Scientist: The target is a RadC-like JAB domain-containing protein from Cyclobacteriaceae.

Target sequence: MGYLFQLADSVVVHNHPMNTSFSFEDIQMAVFHNISKLVVTTPDFIFEVQRPGLTWGFSFEDDQILNLFNVCQSHARTELEKLKAQNQITYTELELKFFHYIWVLFFNSFDINYVQKTHS

Starting nanobody, numbered sequentially: QVQLQESGGGLVQPGGSLRLSCAASGRTSDIIVSSWFRQAPGKEREFVAVALPGDIITFYADSVQGRFTVSRDDAKNTVYLQMNSLKPEDTAVYYCAIFDDMDPGSSYRYWGQGTQVTVSA

In silico complex, binder last:
């Protein structure tokens, strides 16, 4: 597959119709193909994540990395469910924020620049 | 504005122990993620350890697993790294980093200035 090797060091941009951050598959593919920067645009936000150097520095084939992701996912769910139970967010807001909060936790565990911006 | 101050570094013999502290000031919210990184001369900065809220969820680089313990005292806005069974390859400047989501739509990471750990050969 010749075009798979052409993704390395590229910037990949795509759209989400809802205000959701990257899916797990988005990040898994970016790491696997060594993409240099991933961007998703949504109605209200722009989410960006950038490779910290020549590589991402980890692989999702590493059980420790998958465990860290699962821990971040579990924590994000717990915190967002607390906010929903307190009527501070709706179920819809929980679903929209879920992956954003996961990636905040996960990427801040590494020296990786992950950001959410509003459209200016 | 968040300011981080690392302390507890120094010179130690192989097999010794050190406890690093990272005190945060200027905060009005809880620390969401706290991490330790290190950088040896001529090398890239590398991940050492991370603690998520509640100290129940921690994760360590393979090179320090079983020897280092990270913890948080949220009441004191302080993060700790207990380093045991130190080796010469642990020699580095150690940095703490914290993340709290203080601004709508943005994420921040704050870094300390670093503290030197030297393990004599």
């Amino acid at each position: 597959m010749g075009y798979l090797f052409q993704l390395a060091d590229s910037v990949v941009v795509h759209n989400h119709p809802m205000n959701t951050s990257f899916s797990f598959e988005d990040i898994q593919m970016a790491v696997f193909h060594n993409i240099s920067k991933l961007v998703v645009t949504t109605p209200d936000f722009i989410f960006e994540v950038q490779r910290p150097g020549l590589t991402w520095g980890f692989s999702f084939e590493d059980d420790q990395i998958l465990n860290l992701f699962n821990v971040c996912q579990s924590h994000a769910r717990t915190e967002l469910e607390k906010l929903k139970a307190q009527n501070q967010i709706t179920y819809t807001e929980l679903e929209l924020k879920f992956f954003h909060y996961i990636w905040v936790l996960f990427f801040n565990s590494f020296d990786i620049n992950y950001v959410q911006k509003t459209h200016s | 504005q968040v300011q981080l101050q690392e302390s507890g570094g120094g010179l130690v013999q192989p097999g010794g122990s050190l406890r690093l502290s990272c005190a945060a000031s200027g905060r009005t919210s809880d620390i969401i993620v706290s991490s330790w990184f290190r950088q040896a001369p001529g090398k890239e900065r590398e991940f050492v350890a991370v603690a998520l809220p509640g100290d129940i969820i921690t994760f360590y680089a393979d090179s320090v697993q079983g020897r280092f313990t990270v913890s948080r005292d949220d009441a004191k806005n302080t993060v700790y790294l207990q380093m045991n069974s130190l080796k010469p390859e642990d020699t580095a400047v150690y940095y703490c980093a914290i993340f709290d989501d203080m601004d709508p739509g943005s994420s921040y990471r704050y870094w300390g200035q670093g503290t030197q750990v030297t393990v004599s050969a």

Colleague: All structures and binding outcomes here are computed predictions, not experimental measurements.

Scientist: What does Ile32Thr do in the binder's CDR1?

Colleague: The design ranks lower than the start, which remains the reference. Threonine is smaller and more polar than isoleucine, but neither design has a reliable placement on the target, so contacts cannot explain the drop.

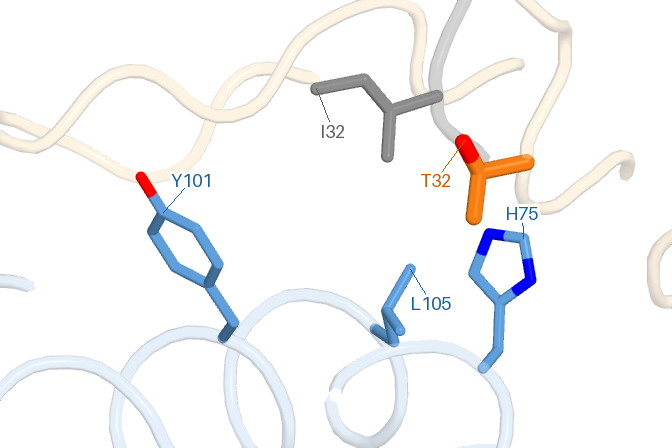
Ile32Thr near target His75, Tyr101 and Leu105, with the old side chain gray, the new one orange and target residues blue. These views use one predicted model apiece and draw its polar contacts as dashes; some don't hold up in repeat predictions, and the text doesn't count them.

Scientist: And Phe99Ser, in CDR3?

Colleague: By the model, it is less likely to bind. An aromatic ring gives way to a small hydroxyl side chain. The lost nonpolar surface may matter, though the binding geometry is uncertain both before and after.

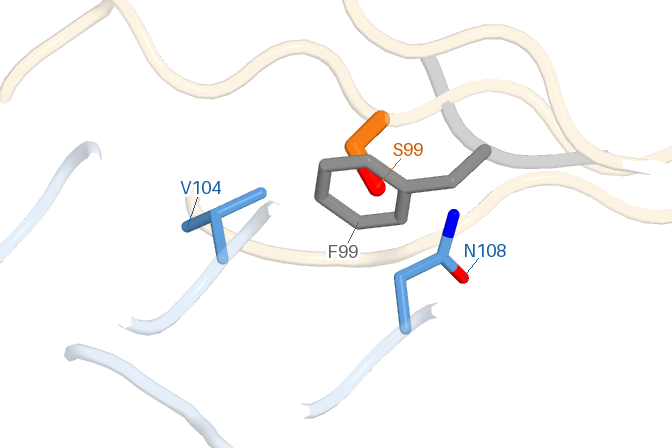
Phe99Ser with target Val104 and Asn108.

Scientist: How does the same exchange fare in CDR2, as Phe59Ser?

Colleague: It also ranks lower, so Phe59 stays. Serine offers much less surface to bury, but without a dependable model of the complex I cannot say what it gives up.

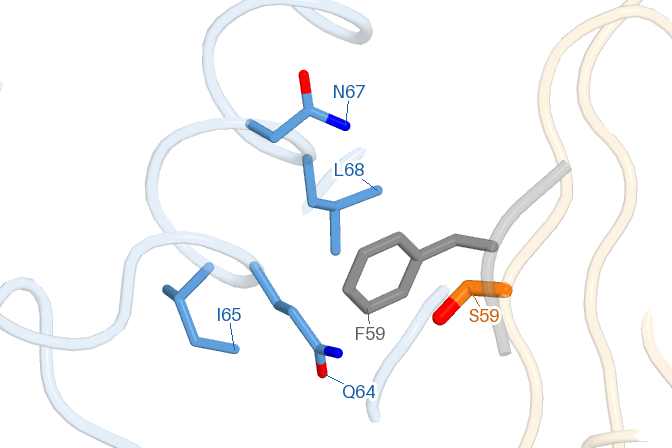
Phe59Ser with target Gln64, Ile65, Asn67 and Leu68.

Scientist: What about Ile32Tyr + Phe59Thr + Arg109Val?

Colleague: That design is predicted to bind more weakly. It adds a ring in CDR1, removes one from CDR2 and takes a positive charge out of CDR3. Its placement is unresolved, and no single substitution can be blamed.

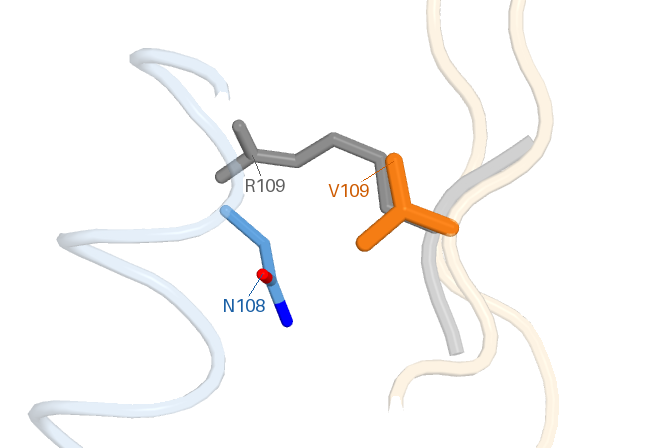
Arg109Val near target Asn108, with the old binder laid onto the new pose.

Scientist: What happens with Ser107Val in CDR3?

Colleague: It ranks below the starting reference. Valine puts a branched, nonpolar group where a hydroxyl was, and there are no trustworthy contacts to show why that hurts.

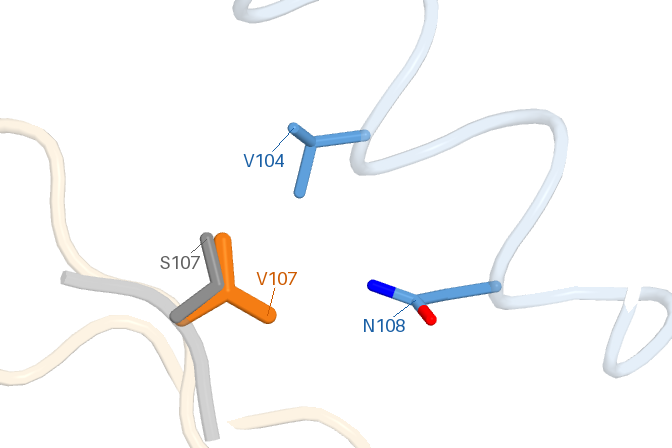
Ser107Val near target Val104 and Asn108, with the old binder laid onto the new pose.

Scientist: And Val50Ser, at the beginning of CDR2?

Colleague: The ranking is about the same, and Val50 is kept. With neither design settled on the target, this says little about which chemistry the position prefers.

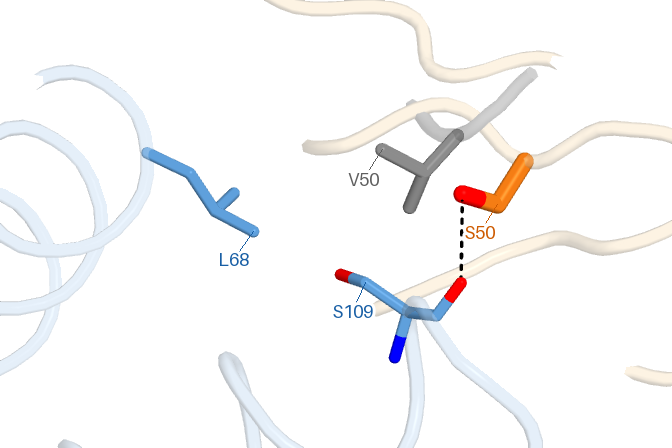
Val50Ser with target Leu68 and Ser109.

Scientist: How does Pro53Glu + Ile57Val + Ser107Gln fare?

Colleague: It ranks higher and becomes the reference. The nanobody now has a credible placement. In CDR2, Glu53 lies against target Val71, and Val57 rests on Leu68 and Val71, a nonpolar patch on a helix. Gln107 in CDR3 has no consistent contact. Valine suits such a patch, and replacing proline may free the loop to fit, but the gain belongs to the substitutions as a group.

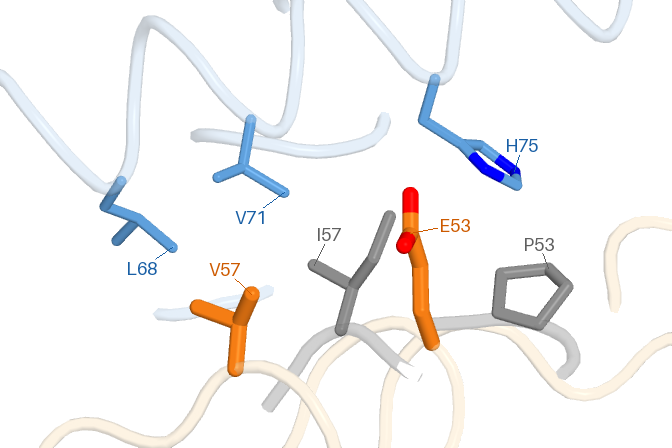
Ile57Val and Pro53Glu with target Leu68, Val71 and His75.

Scientist: From there, what does Val57Lys do?

Colleague: The model finds binding less likely, so Val57 stays. Where valine covered target Leu68 and Val71, lysine leaves the whole placement uncertain again. A long, charged side chain is probably a poor match for those hydrophobic residues.

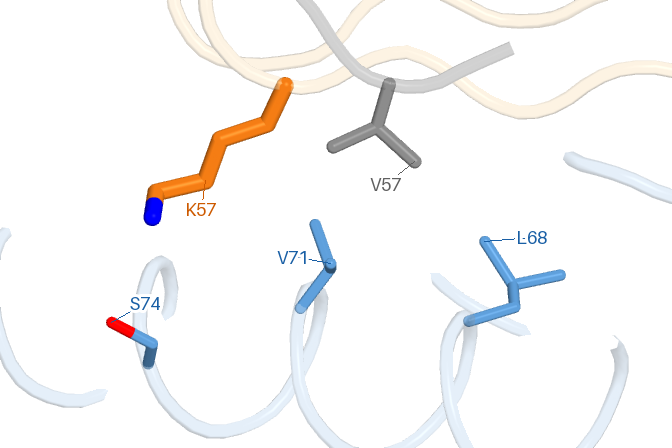
Val57Lys with target Leu68, Val71 and Ser74.

Scientist: What about Phe59Pro?

Colleague: It ranks about level with the reference and is not carried forward. Phe59 touches target Gln64, Ile65 and Phe110, whereas proline touches Gln64 and Leu68. Elsewhere, binder Val33 picks up target Leu105, and binder Ile56 picks up Val71. The gains may offset the losses, which suggests that an aromatic ring is dispensable here.

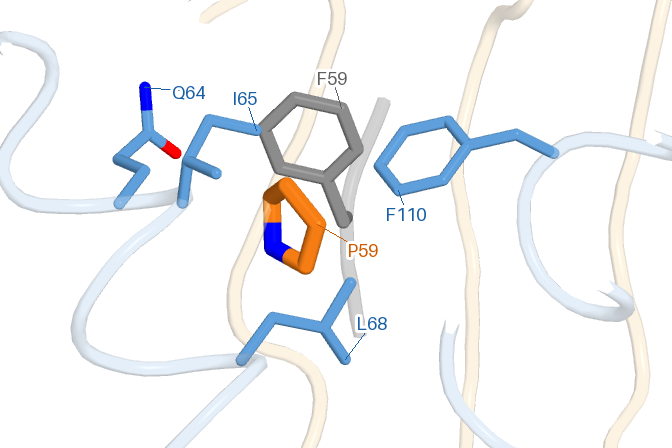
Phe59Pro with target Gln64, Ile65, Leu68 and Phe110.

Scientist: And Asp101Phe in CDR3?

Colleague: Predicted binding is essentially unchanged, so the aspartate remains. In this reference it has no lasting contact, while phenylalanine reaches target Glu79, Tyr101, Val104 and Leu105. The added contacts bring no clear benefit, and they do not reveal why.

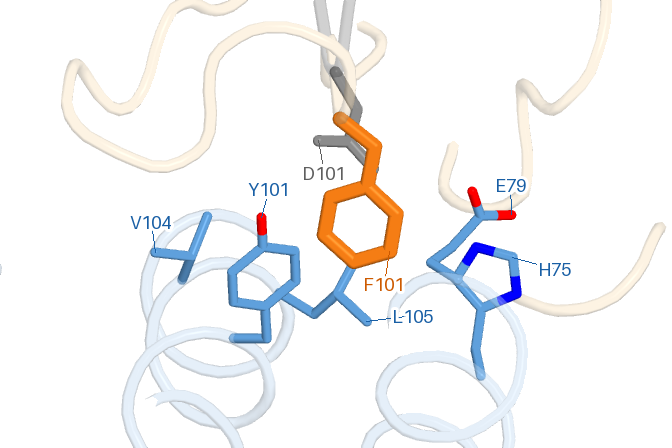
Asp101Phe with target His75, Glu79, Tyr101, Val104 and Leu105.

Scientist: What comes of Ile31Phe + Leu52His?

Colleague: This design is predicted to bind more tightly and takes over as the reference. In CDR2, His52 keeps leucine's contacts with target Leu68 and Val71 and adds a hydrogen bond to target Ser109. Histidine can offer both a flat face and a polar edge, which plausibly suits that spot. Position 31 in CDR1 has no stable contact with either side chain here, but the pair comes together, so histidine cannot take sole credit.

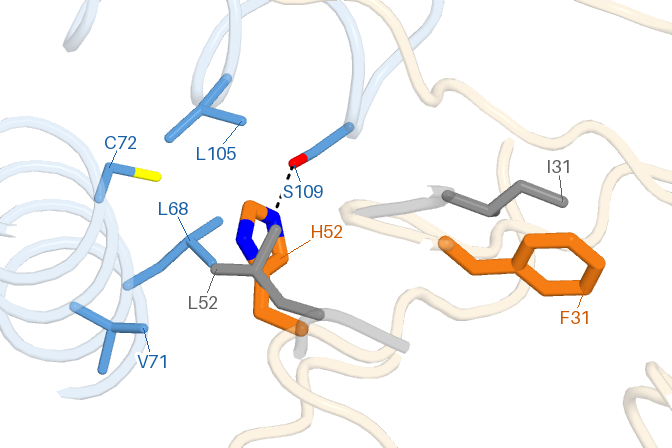
Leu52His and Ile31Phe with target Leu68, Val71, Cys72, Leu105 and Ser109.

Scientist: How about Val33Ile in CDR1?

Colleague: It ranks higher still, making it the new reference. Valine touches target Ser109, and isoleucine, one carbon larger, also reaches Leu105. CDR3 engages more too: binder Asp101 now lies against target Tyr101 and hydrogen bonds to it, and binder Gln107 meets target Val104. His52 loses its hydrogen bond to Ser109, so that bond appears inessential. I infer that the extra bulk helps seat the loops against this helix.

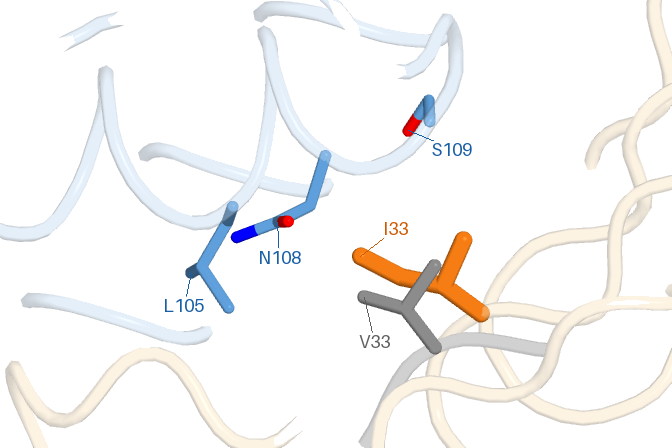
Val33Ile with target Leu105, Asn108 and Ser109.

Scientist: With that in place, what does Asp101Ile do?

Colleague: The design ranks lower, and Asp101 is retained. The aspartate now hydrogen bonds to target His75 and Tyr101. Isoleucine touches Tyr101 and Leu105 but can form neither bond, which probably explains the drop. Phenylalanine's neutral result came against an earlier reference, where the aspartate had no such bonds to lose.

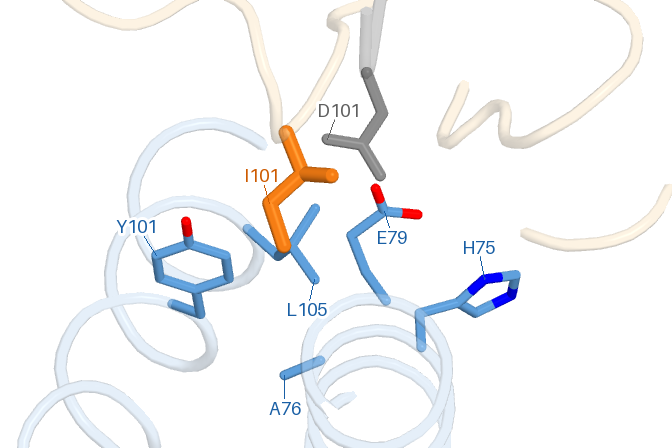
Asp101Ile with target His75, Glu79, Tyr101 and Leu105.

Scientist: And Phe59Val?

Colleague: Binding is more likely, by the model, and this becomes the reference. In the preceding one, binder Phe59 contacts target Phe58, Ile65 and Phe110. Valine gives up Phe58, keeps the other partners and adds Gln64 and Leu68. A compact, branched hydrocarbon seems to fit well among them. Small size alone is unlikely to be the reason, since on earlier references serine ranked lower and proline only drew level.

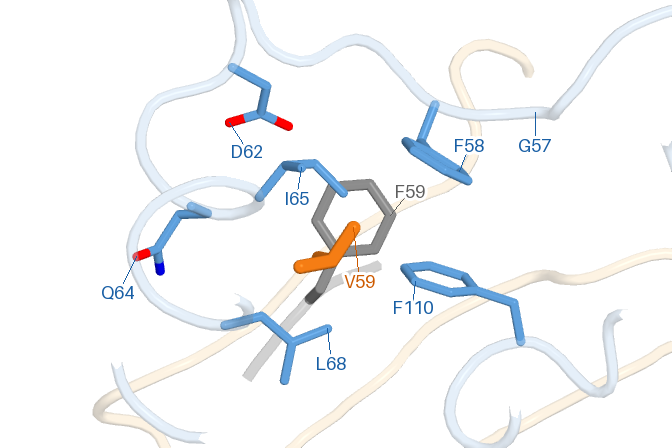
Phe59Val with target Phe58, Gln64, Ile65, Leu68 and Phe110.

Scientist: What does Phe99Asn do?

Colleague: It is predicted to bind far more weakly, so Phe99 stays. The ring lies against target Leu105 and Asn108, while asparagine only grazes Asn108. Binder Asp101 also loses its hydrogen bonds to His75 and Tyr101, and binder Ile32 replaces Phe31 against His75. The ring probably both covers nonpolar surface and holds CDR3 in position, consistent with serine's earlier drop here.

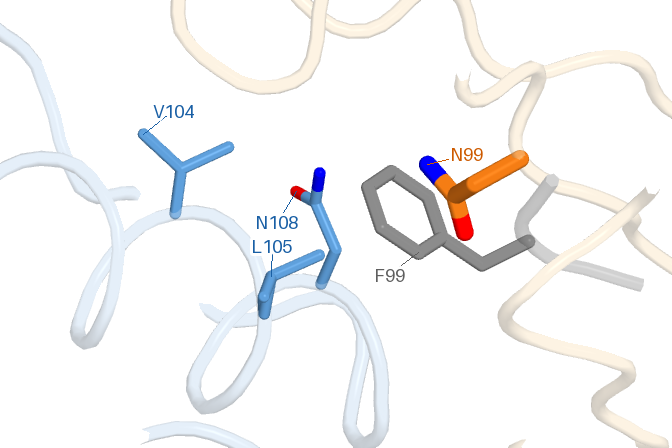
Phe99Asn with target Val104, Leu105 and Asn108.

Scientist: Which design is best overall?

Colleague: The one carrying Ile31Phe + Val33Ile + Leu52His + Pro53Glu + Ile57Val + Phe59Val + Ser107Gln. It ranks far higher than the start, and its interface is predicted with confidence.

Final sequence: QVQLQESGGGLVQPGGSLRLSCAASGRTSDFIISSWFRQAPGKEREFVAVAHEGDIVTVYADSVQGRFTVSRDDAKNTVYLQMNSLKPEDTAVYYCAIFDDMDPGSQYRYWGQGTQVTVSA

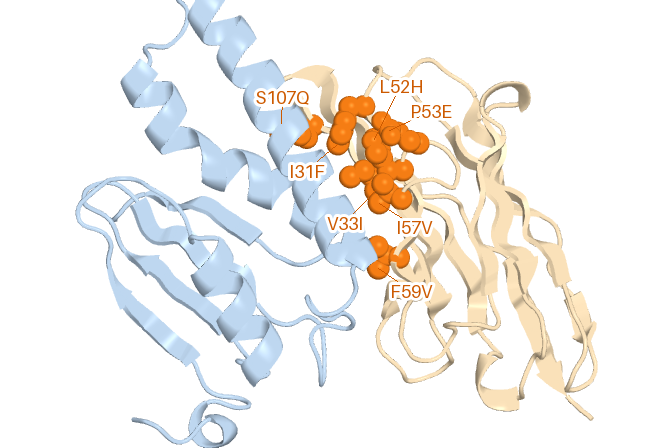
The whole final complex, with the target pale blue, the binder pale orange and side chains that differ from the start as orange spheres.

Scientist: So what does this target want from a binder?

Colleague: The predictions favor nonpolar cover for a mostly helical surface, supported by well-placed polar groups. Compact valines at binder positions 57 and 59 suit the patch formed by target Ile65, Leu68, Val71 and Phe110, with binder Phe31 and His52 also against Val71. On the helix bearing target Leu105, Asn108 and Ser109, they favor isoleucine at binder position 33 and a large ring at 99. Binder position 101 does well with a hydrogen bond acceptor for target His75 and Tyr101, while binder Pro104 rests on target Glu79, Leu80, Leu83 and Tyr101.

The framework takes part too. Binder Phe37 and Phe47 lie against target Phe110, and binder Arg45 joins Arg109 of CDR3 in forming salt bridges with target Asp111. None of these is varied alone, so their importance is inferred from the structure.

The predictions argue against lysine at binder position 57, serine at 59, small polar residues at 99, and trading the hydrogen bonds of Asp101 for purely hydrophobic contact.